An arginine near the N-terminus marks this site on a Calx-beta domain-containing protein from Hyphomicrobiales. The structures and outcomes below were all computed, and none was measured.

Target sequence: MSRSAVFVVTLSKASTQTVTVAYTTAPGTAVAPSDFTAESGTLTFLPGQTTKQIMVPVRDTLPGTVDEEFTVVLSAPTNATLATSSAPCTIPGEDALSGPVVSINNVSVPNP

Starting minibinder: MRVYLYQVEEDGKSYLEFYDEDTGKIVRARIDNPDIDLNEVYRVVREEFGTDDIPNLPFKNLQ

Structure prediction before any mutation:
Amino acid sequence: MSRSAVFVVTLSKASTQTVTVAYTTAPGTAVAPSDFTAESGTLTFLPGQTTKQIMVPVRDTLPGTVDEEFTVVLSAPTNATLATSSAPCTIPGEDALSGPVVSINNVSVPNP
Amino acid sequence: MRVYLYQVEEDGKSYLEFYDEDTGKIVRARIDNPDIDLNEVYRVVREEFGTDDIPNLPFKNLQ
């Protein structure tokens, strides 16, 4: 089993220029490498693109009952300005993962 | 941010997992079926969590 946190980075309006923005993970109560894999890089929005994602592998191997958190920090934008420079991600603790789960299974014609 | 998004791979299956930190609710949708309707997935998530503030995944990154 593997789990990756997904951060969605959105431009408020499409640009006619290429937009770039740097990103990096930053520890909080969750730390790398034990709770997540540290990631860094650059998102590139070609003209007309408004959405990109950052995938951060996370681990829920602790027998703890407490959610832990880390952040993704954005910096050094080109051809854009940052409305928010950081976004948190919570890694669910074992209590959250053992709670009620709504499952959306196949909603189309089943064909095994 | 209140709702978090994860992509989960388990036993050859792929899932999107949404976690509402305020209520502890989790919605999980299996996405390795080509018949899955991601618009319907997001509609159910918004209804279950009672919020429209859900991370929007670009569908084409699921290929």

The binder's first strand paired with the target strand bearing that arginine, Arg3, while its third strand paired with the target's C-terminal tail. A script chose the mutations, making each design from the running best.

## Design 1: L5R/R30W/E48D

Binder Leu5 packed against target Val6 and paired with its backbone, Arg30 paired with target Ile104, and Glu48 touched target Val102. The combination was predicted to impair binding severely. No reliable pose emerged, and the loss could not be assigned to any one mutation.

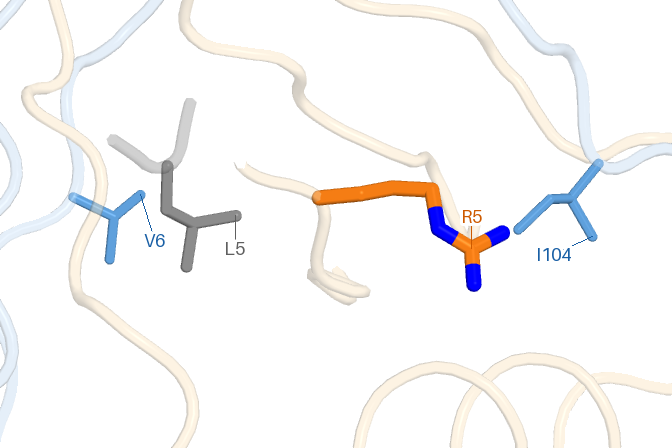
L5R laid onto the earlier pose, with the old side chain gray, the new one orange and target residues Val6 and Ile104 blue. Dashes in these pictures mark polar contacts in a single prediction; only those that persist from model to model count as bonds in the text.

## Design 2: L5Y

Binder Leu5, the first-strand partner of target Val6, was now changed alone. This design ranked far lower and had no dependable pose. A large aromatic ring may fit poorly where the two strands meet.

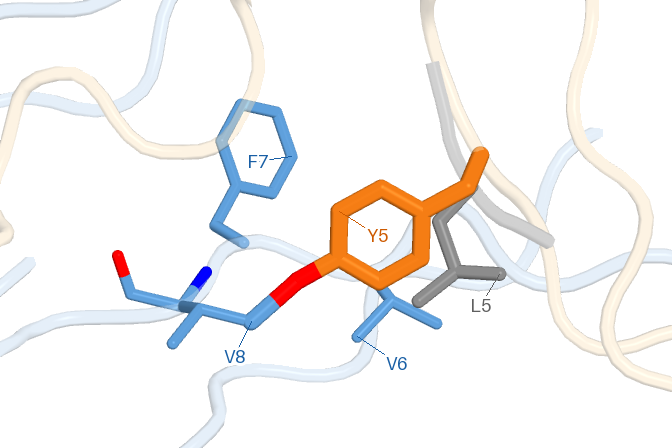
L5Y with target Val6, Phe7 and Val8.

## Design 3: E17L/I26L/V44A

Binder Glu17 formed a salt bridge with target Arg3, Ile26 lay against target Leu97 and Val101 and paired with Val102, and helix residue Val44 touched target Ile104. The modelled interface deteriorated sharply, leaving the pose uncertain. Leucine cannot form the salt bridge, though that was only one possible cause.

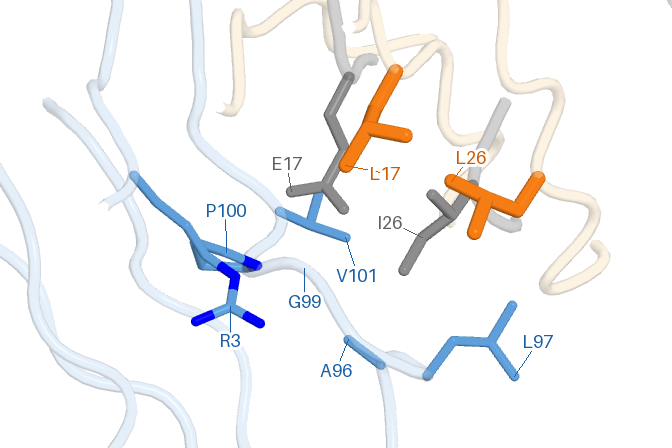
I26L and E17L with target Arg3, Ala96, Leu97 and Val101.

## Design 4: I26V

Shortening binder Ile26, which touched target Leu97 and Val101, was predicted to be neutral. Valine lost Leu97 but kept Val101 and the backbone pairing with target Val102, so the Leu97 contact appeared dispensable.

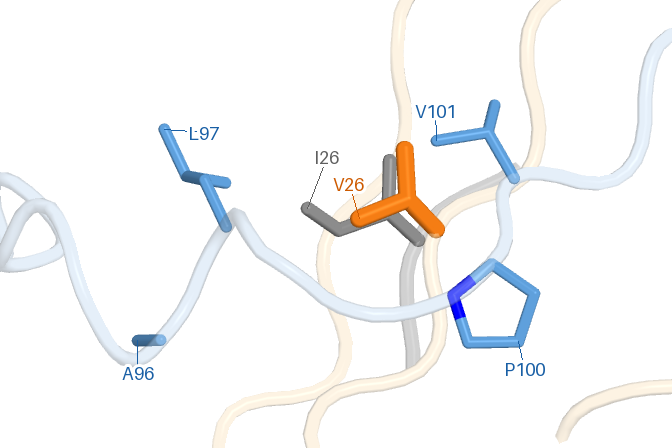
I26V with target Ala96, Leu97, Pro100 and Val101.

## Design 5: E17R/E48N

These mutations replaced binder Glu17, the partner of target Arg3, and Glu48, which rested on target Val102. Binding was predicted to weaken greatly, and no credible pose was found. Placing a positive charge opposite Arg3 was a plausible cause, although E48N may have contributed.

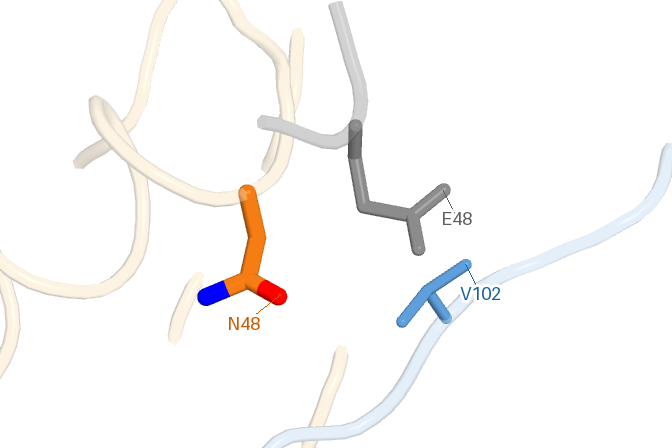
E48N laid onto the earlier pose, beside target Val102.

## Design 6: E21L

Binder loop residue Glu21 hydrogen-bonded to target Thr90 but sat near the like charge of target Asp67. The ranking hardly moved. In a shifted pose, leucine packed on target Thr90 and Pro92, while binder Tyr19 lost Asp67. New packing and relief of repulsion may have offset the lost hydrogen bonds.

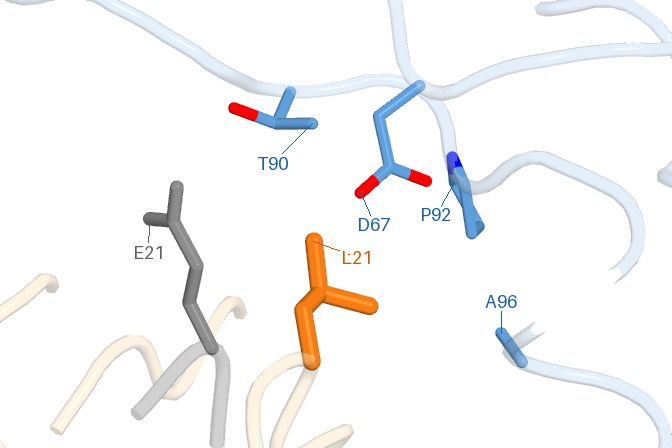
E21L with target Asp67, Thr90, Pro92 and Ala96.

## Design 7: Y4L/E21N

Binder Tyr4 covered target Cys89 and Thr90, and Glu21 hydrogen-bonded to that same threonine. The pair was predicted to be deleterious. Leu4 kept only Thr90, Asn21 scarcely reached it, and binder Tyr19 lost target Asp67. Either smaller side chain could have loosened this patch.

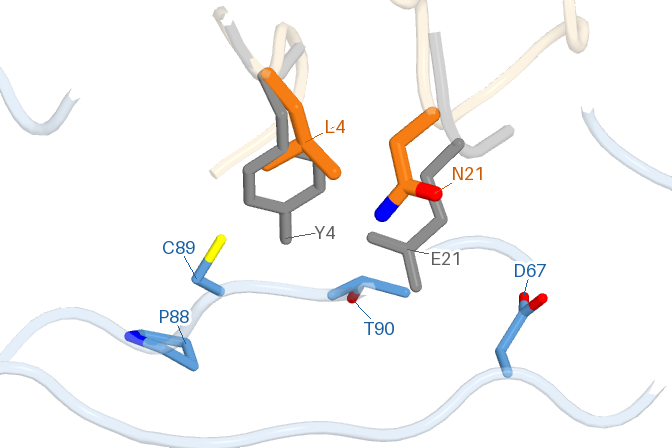
Y4L and E21N with target Asp67, Pro88, Cys89 and Thr90.

## Design 8: E21D

This mutation shortened binder Glu21, between target Thr90 and Asp67, while preserving its charge. The design ranked lower. Aspartate still touched Thr90 but made no hydrogen bond, and it remained near Asp67. It apparently kept the repulsion without the compensation that glutamate or leucine offered.

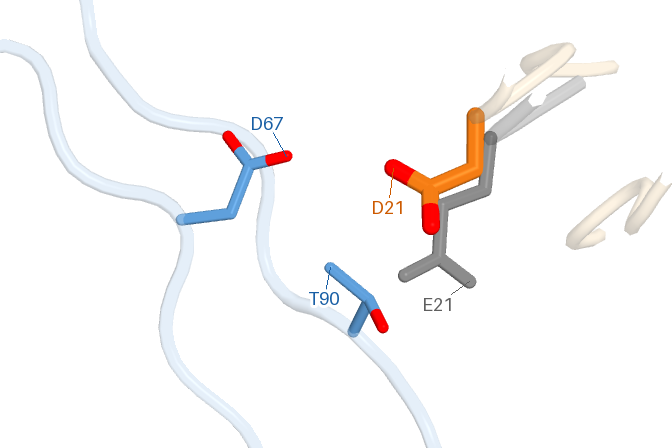
E21D with target Asp67 and Thr90.

## Design 9: Y6F

In the first strand, binder Tyr6 packed on target Arg3, Ser4, Ala5 and Pro92 and hydrogen-bonded to the Thr90 backbone. Removing its hydroxyl was predicted to improve binding, and Y6F joined the running best. Phenylalanine gave up the hydrogen bond, kept the packing and added target Val58 and Cys89. A wholly nonpolar ring probably settled better into this largely hydrophobic pocket.

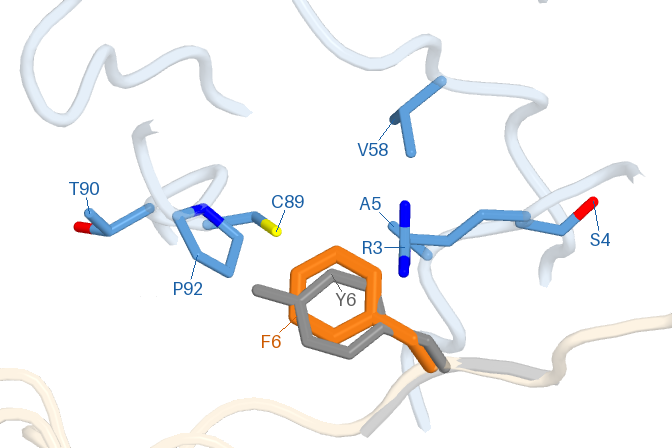
Y6F with target Arg3, Ala5, Val58, Cys89, Thr90 and Pro92.

## Design 10: P58V/F59L

In the binder's fourth strand, Pro58 touched target Thr51, while Phe59 had no consistent contact. The modelled interface improved, and both mutations were carried forward.

The pose shifted. Binder Val58 paired with the backbone of target Ala83 and Thr84. Binder Leu59 paired with target Thr10 and Ser12, packing among Leu11, Val21, Phe45 and Leu82, and binder Leu57 paired with target Val8. The fourth strand thus ran between two target strands. Replacing proline frees a backbone NH for pairing, and leucine suits a hydrophobic pocket, but neither mutation was tested alone.

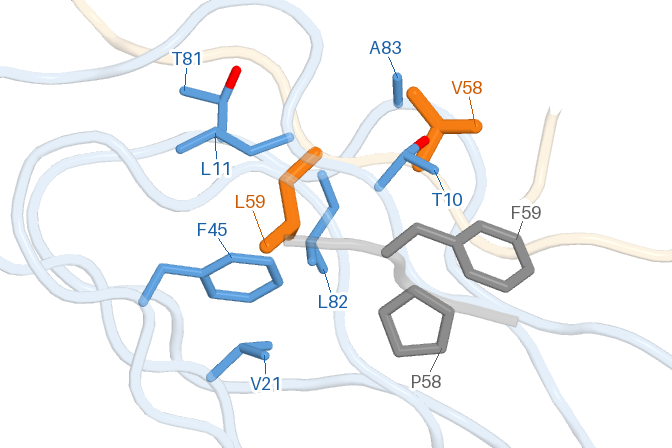
F59L and P58V, with the old binder laid onto the new pose, near target Thr10, Leu11, Val21, Phe45, Leu82 and Ala83.

## Design 11: L5F

By now, binder Leu5 contacted target Val6 only through backbone pairing. Phenylalanine was predicted to weaken binding. It kept the pairing and added packing on target Val6 and Val8, so the contacts did not explain the decline. Together with L5Y, it suggested that aromatic bulk was unwelcome here.

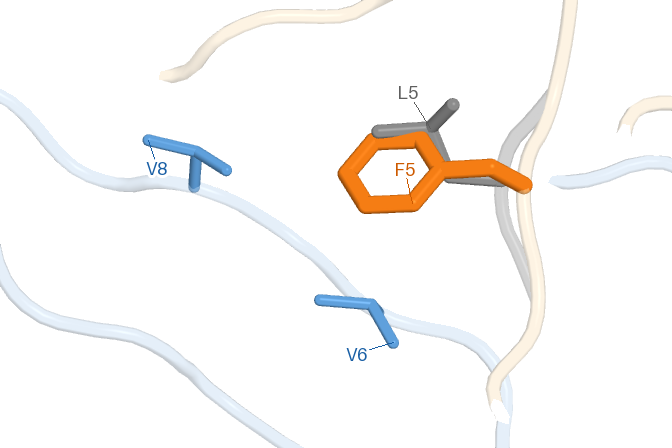
L5F with target Val6 and Val8.

## Design 12: V8Q/Y19I/A29F

Binder Val8 touched target Met1 and Arg3, and Ala29 touched target Ile104 and Val107. Binder Tyr19 hydrogen-bonded to target Asp67 and covered Pro92 and Ala96. The design ranked far lower. Gln8 gained a hydrogen bond to Arg3, but Phe29 lost Val107 and Ile19 retained only Pro92. Losing tyrosine's reach and hydroxyl was one possible cause.

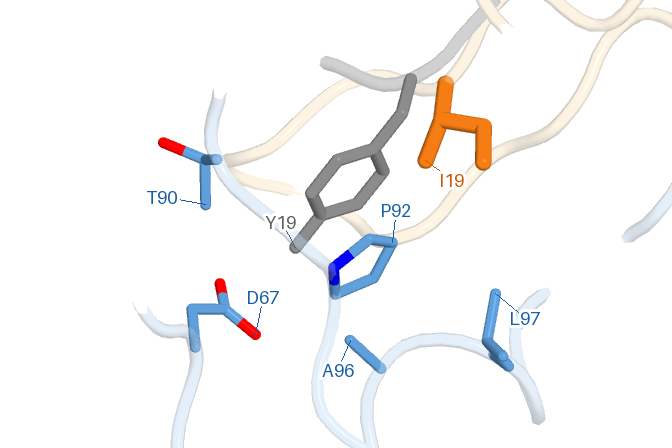
Y19I with target Asp67, Pro92 and Ala96.

## Design 13: D35E/L62Y

Both positions lay in binder loops, where Asp35 grazed target Gln53 and Leu62 rested on target Asn79 and Ala80. Predicted binding was essentially unchanged. Glu35 remained marginal and Tyr62 added target Thr81, suggesting that extra contact at this edge mattered little.

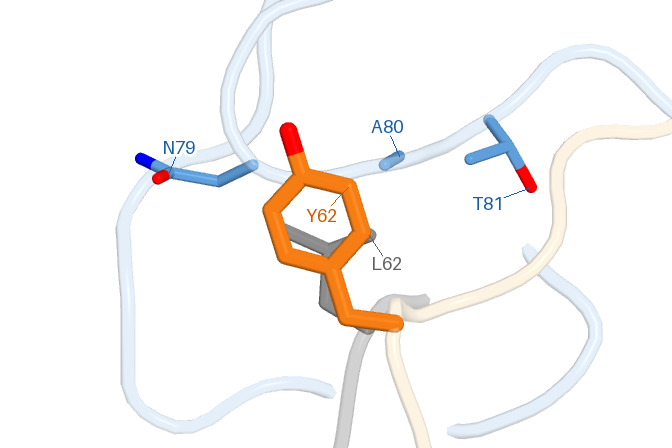
L62Y with target Asn79, Ala80 and Thr81.

## Design 14: L5F/K60F

Binder Leu5 paired with target Val6, while Lys60 paired with target Thr81 and packed on Ala83. The combination was predicted to be strongly deleterious. Phe5 touched Val6 without pairing, Phe60 moved to a patch including target Val9, Leu74 and Ala87, and binder Leu57 lost its pairing with target Val8. The fourth strand seemed to have slipped out of register. The drop exceeded that for L5F alone, implicating K60F, at least in this combination.

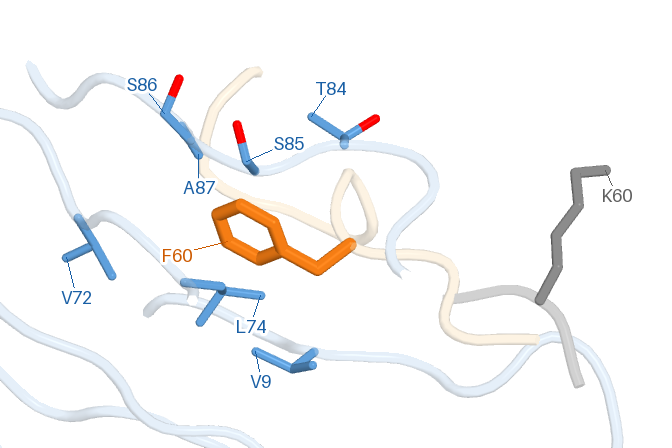
K60F, with the old binder laid onto the new pose, near target Val9, Val72, Leu74 and Ala87.

## Design 15: Q7L

Binder Gln7 paired with target Ser4 and lay against Met55. The swap was predicted to be neutral. Leucine preserved both interactions, so the glutamine amide was probably unnecessary.

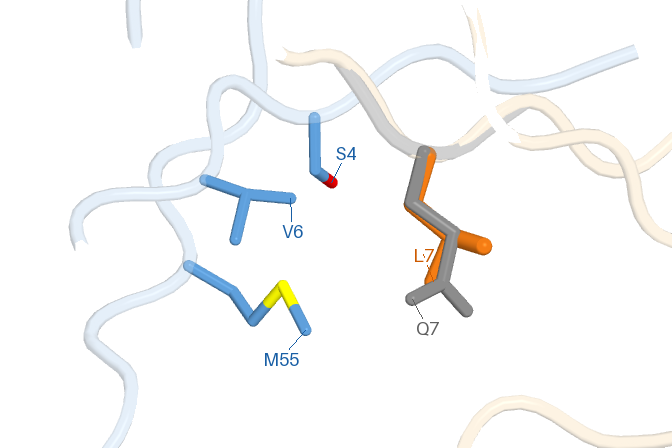
Q7L with target Ser4, Val6 and Met55.

## Design 16: V27S/R30S

In the binder's third strand, Val27 packed on target Ile104 and Arg30 paired with target Val107. The serines were predicted to impair binding. Ser27 still touched Ile104, but Ser30 lost the pairing and binder Val44 lost Ile104. Serine favors strands less than valine does, so the binder's own sheet may also have suffered.

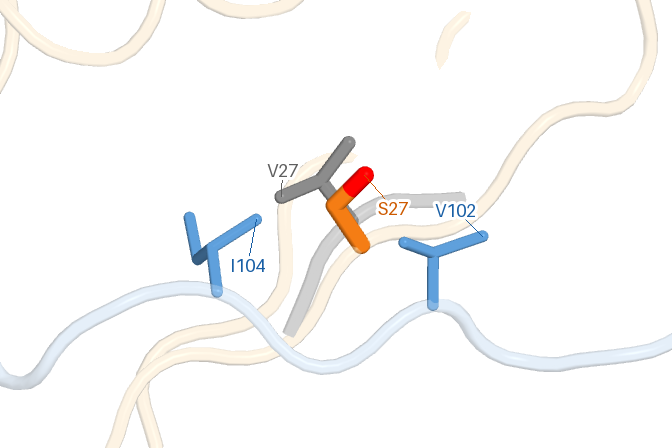
V27S with target Val102 and Ile104.

## Design 17: Y4N/Y19L/L59I

Binder Tyr4 covered target Pro88, Cys89 and Thr90, Tyr19 reached target Asp67, Pro92 and Ala96, and Leu59 occupied the pocket around target Phe45. The modelled interface deteriorated. Asn4 traded its packing for a hydrogen bond to the Thr90 backbone, and Leu19 kept only Pro92. Ile59 preserved leucine's contacts, making the lost tyrosines the likelier cause.

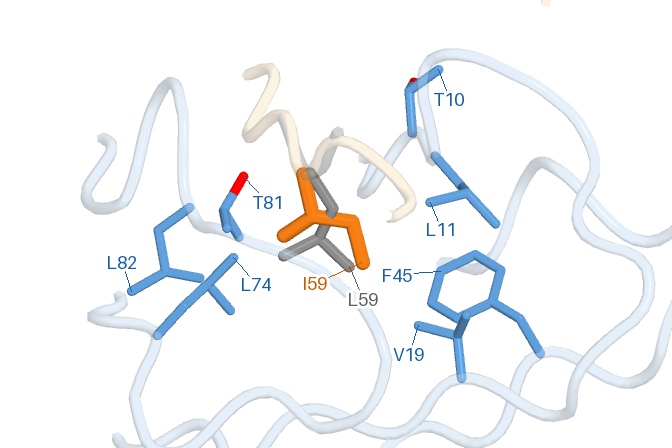
L59I with target Leu11, Val19, Phe45, Leu74 and Leu82.

## Design 18: A29R

Binder Ala29 sat against target Ile104 and Val107. With arginine there, the design ranked about the same. Arg29 only brushed Val107, and binder Val27 and Arg28 lost Ile104, suggesting that this tail contact contributed little in the current pose.

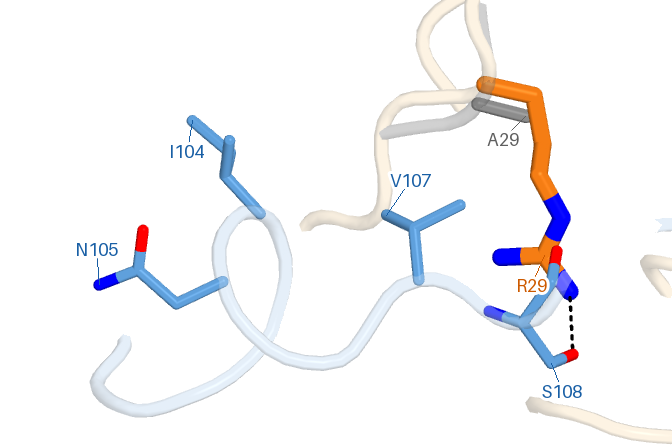
A29R with target Ile104, Asn105, Val107 and Ser108.

## Design 19: A29R/I36L/N56H

The change at binder Ala29, beside target Ile104 and Val107, was repeated with two others. Binder Ile36 packed on and hydrogen-bonded to target Gln53, while Asn56 only skimmed target Val8, Thr84, Ser86 and Ala87. The combination was predicted to strengthen binding and became the running best.

Leu36 kept Gln53 and added target Val6. His56 packed on target Val8 and Thr10 and hydrogen-bonded to the latter. Arg29 had no lasting contact, and further tail contacts disappeared. Since A29R alone was neutral, the gain probably came from I36L, N56H or both.

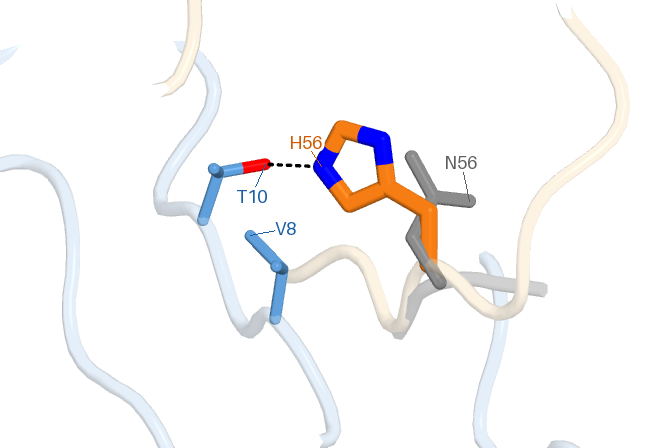
N56H with target Val8 and Thr10.

## What the target wants

The overall best was design 19, carrying Y6F/A29R/I36L/N56H/P58V/F59L. It ranked far higher than the start and had a confidently modelled interface.

Final sequence: MRVYLFQVEEDGKSYLEFYDEDTGKIVRRRIDNPDLDLNEVYRVVREEFGTDDIPHLVLKNLQ

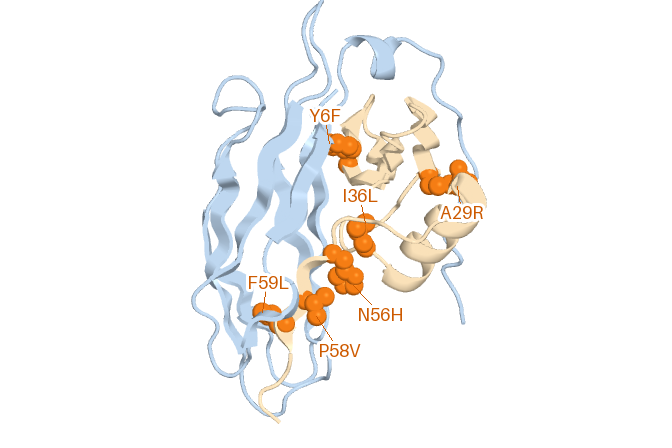
The final complex, with the target pale blue, the binder pale orange and side chains that differ from the start as orange spheres.

The predictions favor backbone pairing by two binder strands: the first along target Ser2 to Val6, and the fourth between target Val8 to Ser12 and Thr81 to Thr84. The early grip on the target's tail proved dispensable in these models.

Around the first strand, they favor phenylalanine at binder position 6 and leucine at 5. Glu17, opposite target Arg3, and Tyr4 and Tyr19, over the target's Pro88 to Ala96 stretch, look worth keeping, although they were only replaced alongside other mutations. In the fourth strand, they favor a strand-forming residue at 58 together with an aliphatic one at 59 for the pocket around target Phe45. Histidine at 56 with leucine at 36 added favorable-looking contacts nearby.

The models argue against aromatic residues at binder position 5 and aspartate at 21. On the weaker evidence of combined mutations, they also disfavor a positive charge at 17, phenylalanine at 60 and serines at 27 and 30.